The target is the copper homeostasis protein cutC homolog from Strongyloidea, possibly a single domain of it.

Target sequence: MGGRLEICIDSYESASNAVKGGADQLEVCSCVALGGLTPSIGLVRRLRASFPQMPLFAMLRPRGGNFIYTDEEVEVMLEDLRAFKAAGVTGFVFGALTLAGELDESVCAVLLRAAKPAPCTLHRAFDLIEDWSGALESAVKLGFKAILTRIARLDAVLKPPKTTVLVPQ

Starting nanobody binder, numbered sequentially along the chain: QVQLQESGGGLVQSGGSLRLSCAASRNFIFLFSAGWYRQAPGNQRELVASISINGDTKYVDSVKGRFTISRDIAENTVYLQMNSLNPEDTAVYYCKGHLFDTYGIKDYWGKGTQVTVSS

Computed backbone of the complex, before any changes:
Amino acid sequence: MGGRLEICIDSYESASNAVKGGADQLEVCSCVALGGLTPSIGLVRRLRASFPQMPLFAMLRPRGGNFIYTDEEVEVMLEDLRAFKAAGVTGFVFGALTLAGELDESVCAVLLRAAKPAPCTLHRAFDLIEDWSGALESAVKLGFKAILTRIARLDAVLKPPKTTVLVPQ
Amino acid sequence: QVQLQESGGGLVQSGGSLRLSCAASRNFIFLFSAGWYRQAPGNQRELVASISINGDTKYVDSVKGRFTISRDIAENTVYLQMNSLNPEDTAVYYCKGHLFDTYGIKDYWGKGTQVTVSS
Repeated sequence: MGGRLEICIDSYESASNAVKGGADQLEVCSCVALGGLTPSIGLVRRLRASFPQMPLFAMLRPRGGNFIYTDEEVEVMLEDLRAFKAAGVTGFVFGALTLAGELDESVCAVLLRAAKPAPCTLHRAFDLIEDWSGALESAVKLGFKAILTRIARLDAVLKPPKTTVLVPQ
Repeated sequence: QVQLQESGGGLVQSGGSLRLSCAASRNFIFLFSAGWYRQAPGNQRELVASISINGDTKYVDSVKGRFTISRDIAENTVYLQMNSLNPEDTAVYYCKGHLFDTYGIKDYWGKGTQVTVSS
């Protein structure tokens, strides 16, 4: 069994089952059926308390739909980030796009800076970007530690022992 | 204790240029949206230029084409490039920023920097 087992969950029961099933890391969300939104602070706190050694990555995604956020929506993401950071999450998962369909480097830089020193993963908004190789280079330069893509559906298949896309230091 | 510090003001002749800087202290994580305001004696403080989190800019009509707001997120700094200055631009210029720290998102004002444009 190669590769790191990262499980996306949206409930305490799913999280508990994932841990029993040997998950190496949890991506904590709400509404997984919608691709995963920001989880409740209550879920995050209970999972941290119940599984103190489990790496928890909290989703920052304030709504369904596109990834083109207003200032107010980015402020919501920052407030959730602050709360999750205080709750002891290991890292964060987020992404943002410009109207042109490119990686929003300004929004991502703000969130990455606010998250430091916690590692951050760029989520599947990456798959919507036509110039994916340019976006990959930008994500690495900005400081994302991982990227979730449909190529990275290959993460669990291709990468013994661990995660799909670990960018160079 | 100063959260935002302006610099770059001074005396300049009409037609000249100045570049204002506004740095947030290291206690804050980033400037995520910001604006420059100005106040001439006897007048209300007015917005001059603003920049949003994603980099969208707005300007008051009297400075469009002459002033440019920009920022450097990594350096916690916002700039105002002022070209083609005229005496009507004489004012104290203030930086306002939405800053994030461990206690939340708050608005801060700098102490101001004097810009004086002689004829």

All structures and binding effects here are model predictions, so experiments could show something different.

The first trial makes the change H98N in the binder's CDR3, where histidine grazes target E75. In the presence of H98N, predicted binding appears greatly diminished, and the starting design remains the incumbent. The variant cannot be placed reliably on the target. Asparagine is shorter and cannot carry positive charge, so it may be a poorer partner for the glutamate.

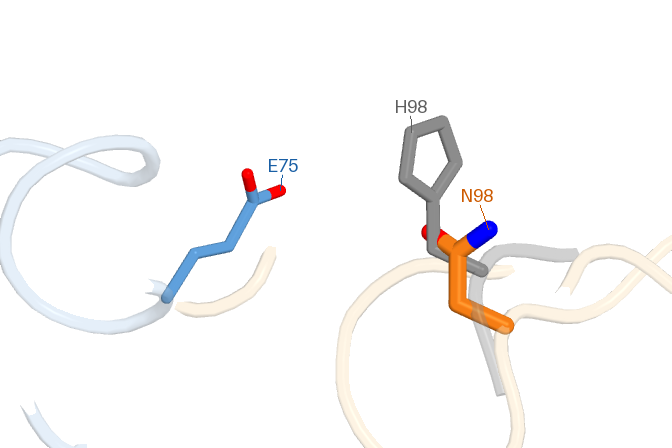
H98N beside target E75, with the old side chain in gray, the new one in orange and target residues in blue. Here and below, any dashes link polar atoms that lie close in one sampled model; the text goes by what most predictions agree on, which may be fewer bonds.

Trial 2 combines S33N/F100M/T102R/Y103R. In CDR1, S33 brushes target D71; in CDR3, F100 rests against target L78, R82 and A114, while T102 and Y103 skim R82. For this set, predicted binding is much lower, and the incumbent stays. No dependable binding orientation emerges. Losing the aromatic ring or bringing arginines near target R82 could each be costly, but the effects cannot be separated.

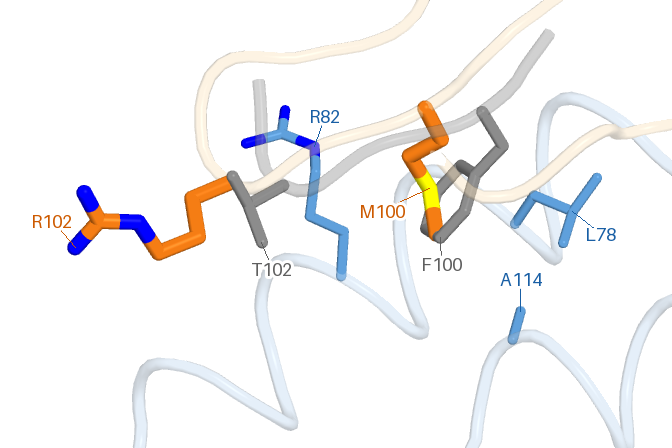
F100M and T102R with target L78, R82 and A114.

Trial 3 tests F28I, at a CDR1 position with no consistent target contact. The expectation is that F28I weakens binding severely, and it is dropped. The variant's placement is uncertain, and contacts do not explain the loss; the ring may help shape the loop.

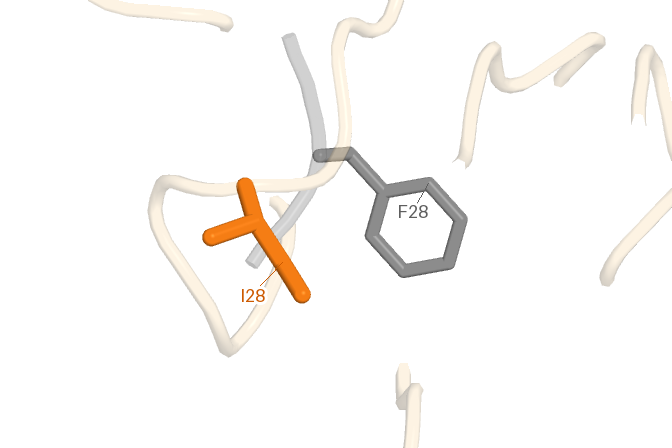
F28I, with no target residue near enough to be drawn.

Trial 4 makes I53T in CDR2. The isoleucine lies against target D71 and V74 and forms a backbone hydrogen bond to D71. Upon I53T, the complex is predicted to form far less readily, so isoleucine stays. Although the modelled arrangement is unreliable, the smaller, more polar threonine plausibly covers the hydrophobic surface around target V74 less well.

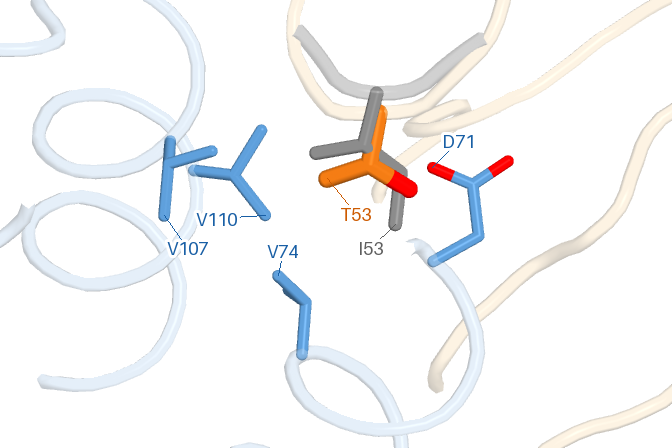
I53T with target D71, V74, V107 and V110.

Trial 5 pairs F32Y/Y103Q. F32, in CDR1, sits against target E75, L78 and V110, and Y103 lightly touches target R82. In the presence of both changes, predicted binding appears essentially unaffected, and neither is kept. Y32 retains the ring's contacts and adds a hydrogen bond to target E75, while binder I105 loses its contact with that glutamate. Q103 remains marginal. The new bond may simply offset the lost contact.

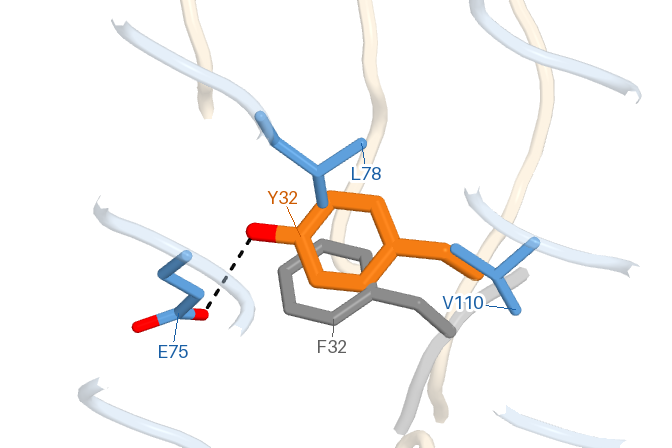
F32Y with target E75, L78 and V110.

Trial 6 introduces G104F in CDR3, where glycine just reaches target E79 and R82. For G104F, computed binding is sharply lower, and the incumbent stands. The variant has no trustworthy placement. A bulky ring may crowd these charged residues, or the loop may need glycine's backbone freedom.

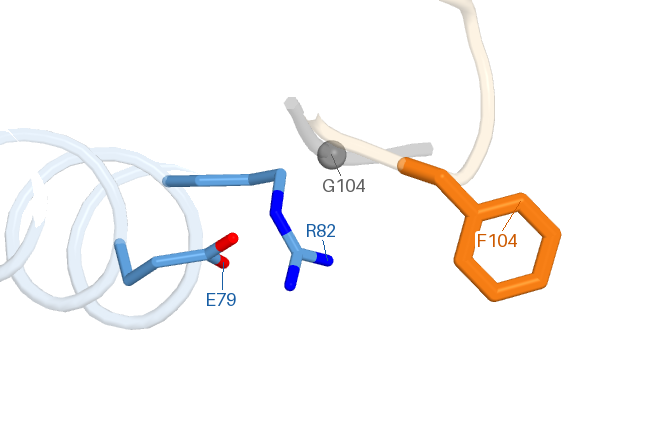
G104F, overlaid on the earlier design's pose, with target E79 and R82.

Trial 7 tests S52V in CDR2, where serine makes slight contact with target D71. The prediction is that S52V weakens binding greatly, so it is discarded. How the variant would sit is unclear. A branched, nonpolar side chain probably suits the neighborhood of a carboxylate less well than a small hydroxyl does.

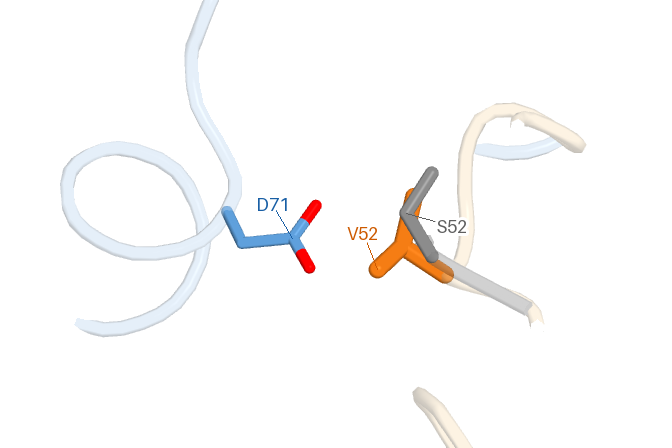
S52V, overlaid on the earlier design's pose, with target D71.

Trial 8 combines I29G/F32Y/S33D/G104E. In CDR1, I29 grazes target R113, F32 meets target E75, L78 and V110, and S33 brushes target D71; G104 skims target E79 and R82. Upon these changes, the complex is expected to form much less readily, and none is retained. The model settles on no reliable orientation. Acids placed near target D71 and E79 may be repelled, and glycine may loosen CDR1. F32Y is a less likely cause, given trial 5.

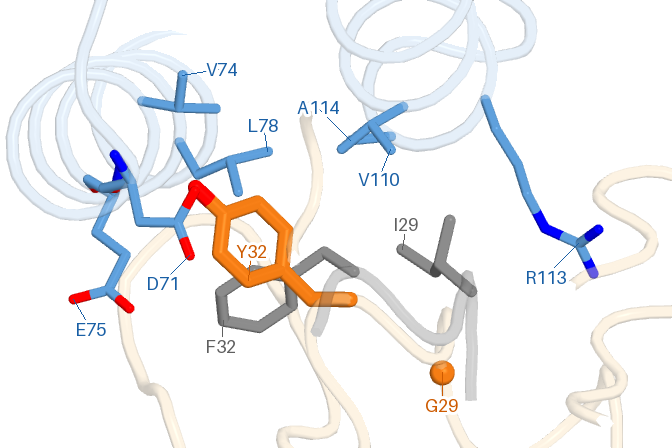
F32Y and I29G, overlaid on the earlier design's pose, with target D71, V74, E75, L78, V110, R113 and A114.

Trial 9 makes F32L, replacing the ring that lies against target E75, L78 and V110. In the presence of F32L, predicted binding appears enhanced, and this variant becomes the incumbent. Of those residues, L32 contacts only L78, but binder H98 now leans on target E75 and framework N76 on target R113. A more compact hydrophobic side chain may let the surrounding binder residues seat more closely.

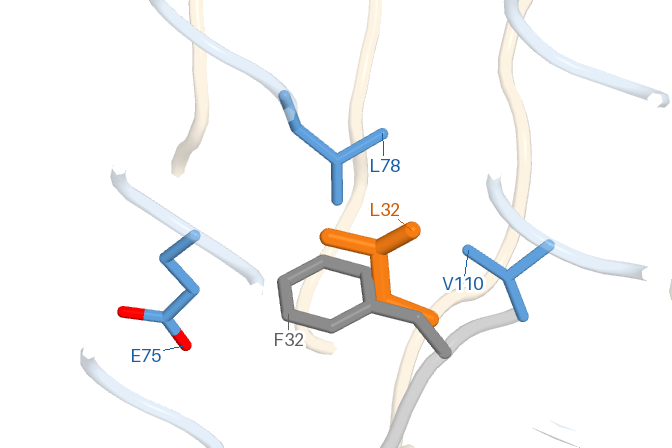
F32L with target E75, L78 and V110.

Trial 10 tests F30Q in CDR1. In the incumbent, F30 rests on target R113 and A114. For F30Q, predicted binding is higher, and the change is carried forward. Q30 stays against target R113 and hydrogen-bonds to the backbone of target V110 and A114, while framework I73 gains contact with V110 and R113. The amide likely satisfies backbone groups of this helix that a phenyl ring could only cover.

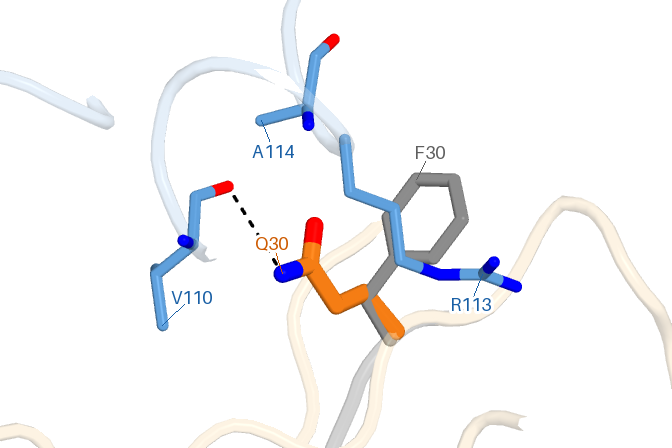
F30Q with target V110, R113 and A114.

Trial 11 makes I105T in CDR3, where isoleucine lies along target E75. The expectation is that I105T weakens binding, and the incumbent is unchanged. T105 only brushes target E75 and E79. Even beside these acids, nonpolar bulk that reaches their side-chain carbons seems more useful than a short polar group.

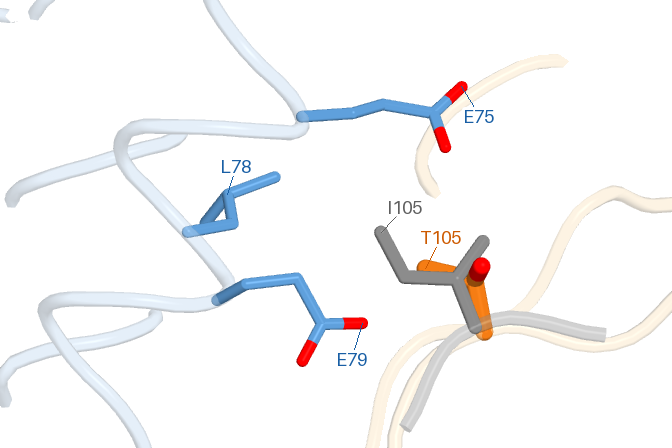
I105T with target E75, L78 and E79.

Trial 12 pairs G55S/H98R. G55, in CDR2, just reaches target S106, and H98 now both lies against target E75 and hydrogen-bonds to it. Upon G55S/H98R, the complex is predicted to form more readily, giving a new incumbent. S55 hydrogen-bonds to target S106, and R98 forms a salt bridge with target E75, although binder I53 loses contact with E75 and binder I73 with target R113. Either new bond could account for the gain. A long, positive side chain suiting position 98 would also fit the result with asparagine.

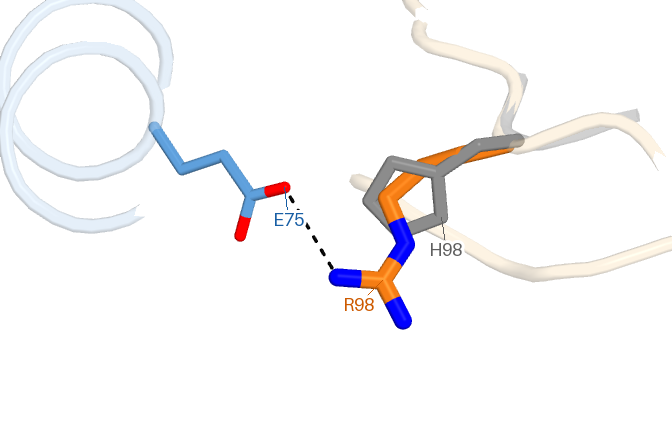
H98R with target E75.

Trial 13 combines L31I/N54K/T102D/Y103E. L31, in CDR1, has no persistent target contact, and N54, in CDR2, grazes target D71, D104, S106 and V107. T102 makes a backbone hydrogen bond to target R82, which Y103 skims. In the presence of this set, predicted binding appears enhanced, and all four changes enter the incumbent. K54 forms a salt bridge with target D104 and hydrogen-bonds to the backbone of target Y69. I31, D102 and E103 keep their predecessors' contact patterns. The lysine offers the most visible explanation, but the acids may also complement target R82, and no change is isolated.

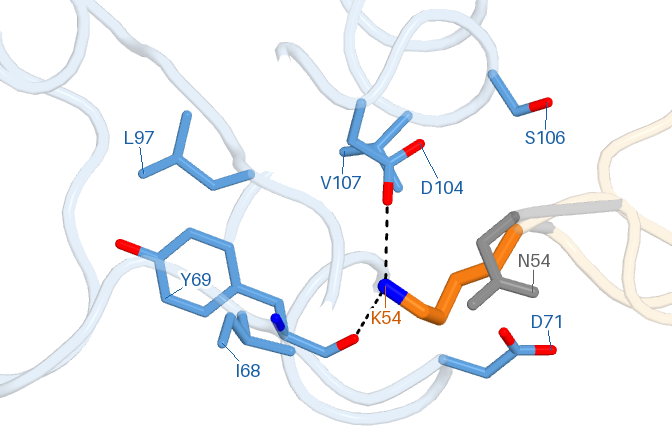
N54K with target I68, Y69, D71, L97, D104, S106 and V107.

Trial 14 pairs R98D/I105T. R98 lies against target E75 and forms a salt bridge with it, and I105 rests on target E75 and E79. For this pair, computed binding is far lower, and the incumbent holds. D98 makes no lasting contact, and T105 merely grazes target E79. Binder Q30, I53 and D102 lose hydrogen bonds to target A114, D71 and R82, respectively, despite new contacts of Q30 with target V110 and of K54 with target T70. Charge reversal beside E75 probably compounds the cost seen earlier for I105T alone.

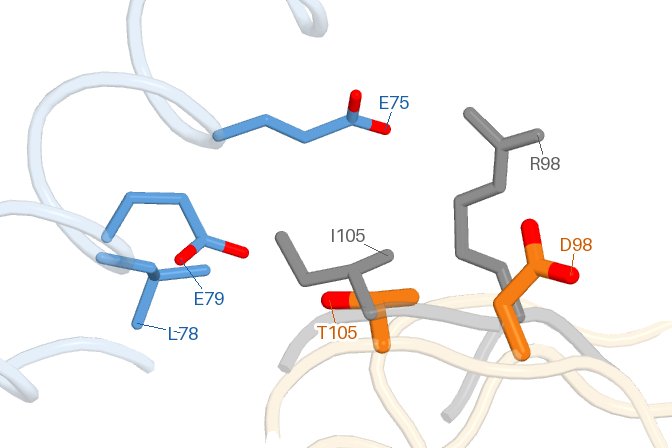
I105T and R98D with target E75, L78 and E79.

Trial 15 tests L32R, where leucine sits against target L78. The prediction is that L32R weakens binding substantially, so leucine stays. R32 keeps that contact and forms a salt bridge with target E75. Binder S52 gains a hydrogen bond to target D71, and I53 and K54 gain contact with target L78 and Y69, respectively. However, the Q30 and I53 hydrogen bonds to target A114 and D71 disappear, as does the K54 salt bridge with target D104. The long arginine may displace the neighboring loops while competing with binder R98 for E75.

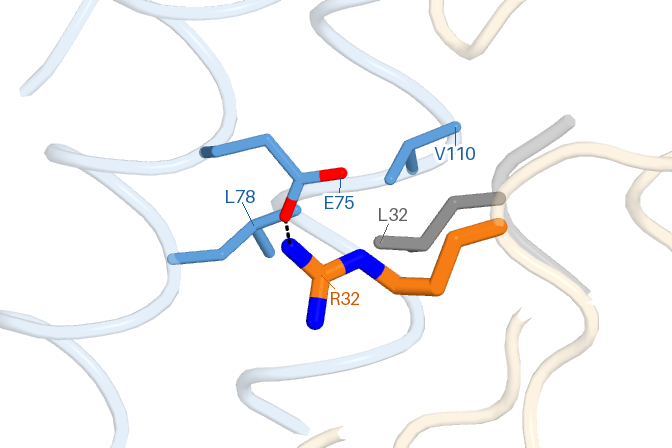
L32R with target E75, L78 and V110.

Trial 16 combines N27F/Q30G/S52G/F100L. N27, in CDR1, makes a backbone hydrogen bond to target R113, and Q30 lies against R113 while bonding to the backbone of target V110 and A114. S52 brushes target D71, and F100 covers target L78, R82 and A114. Upon these changes, the complex is expected to form far less readily, and the set is dropped. F27 has no stable contact, and G30, G52 and L100 touch the target only lightly. Binder I29 takes up contact with target R113 and A114, including a backbone hydrogen bond to R113, but I53 leaves target V110 and K54 loses its salt bridge. Removing the amide and the ring plausibly contributes, though their shares are unknown.

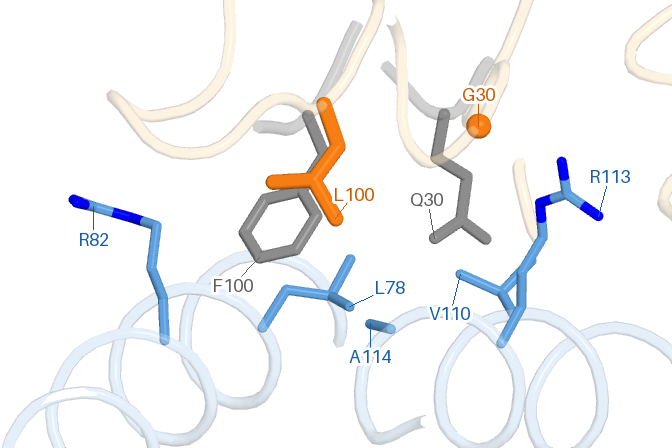
F100L and Q30G with target L78, R82, V110, R113 and A114.

The best design overall is the incumbent from trial 13, carrying F30Q/L31I/F32L/N54K/G55S/H98R/T102D/Y103E. Its interface is modelled with confidence, and its predicted binding is much stronger than that of the starting design.

Final sequence: QVQLQESGGGLVQSGGSLRLSCAASRNFIQILSAGWYRQAPGNQRELVASISIKSDTKYVDSVKGRFTISRDIAENTVYLQMNSLNPEDTAVYYCKGRLFDDEGIKDYWGKGTQVTVSS

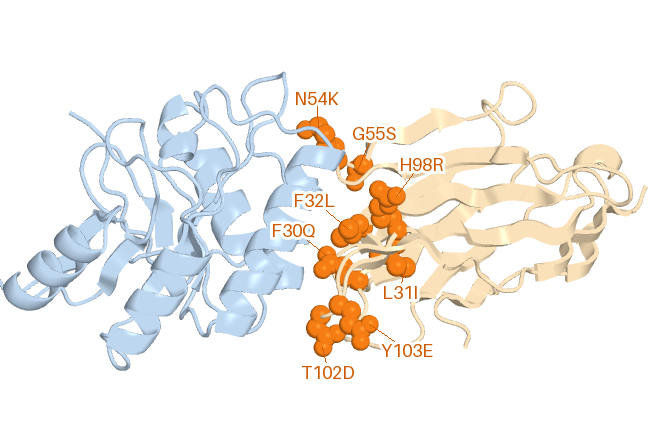
The whole final complex, with the target in pale blue, the binder in pale orange and side chains that differ from the start as orange spheres.

Against this largely helical site, the predictions favor hydrophobic contacts ringed by matched polar groups. On the binder, they favor a compact leucine at 32 for target L78, isoleucine at 53 for target V74 and V110, and isoleucine at 105 along target E75 and E79. F100 covers target L78, R82 and A114, and framework I73 covers target S106, A109 and V110. Glutamine at binder position 30 suits the helix backbone beside target R113, which binder N27, A74 and N76 also engage. With support from combined changes only, the predictions favor arginine at 98 for target E75, lysine at 54 for target D104, serine at 55 for target S106, and acids at 102 and 103 near target R82.

The predictions disfavor shorter polar replacements at binder positions 53, 98 and 105, and probably an acid facing target E75. They also argue against valine at 52, a bulky ring at 104, and isoleucine in place of F28, despite that residue's lack of steady contact. Arginine at 32 is disfavored as well: an added salt bridge is not expected to help when established bonds are lost elsewhere.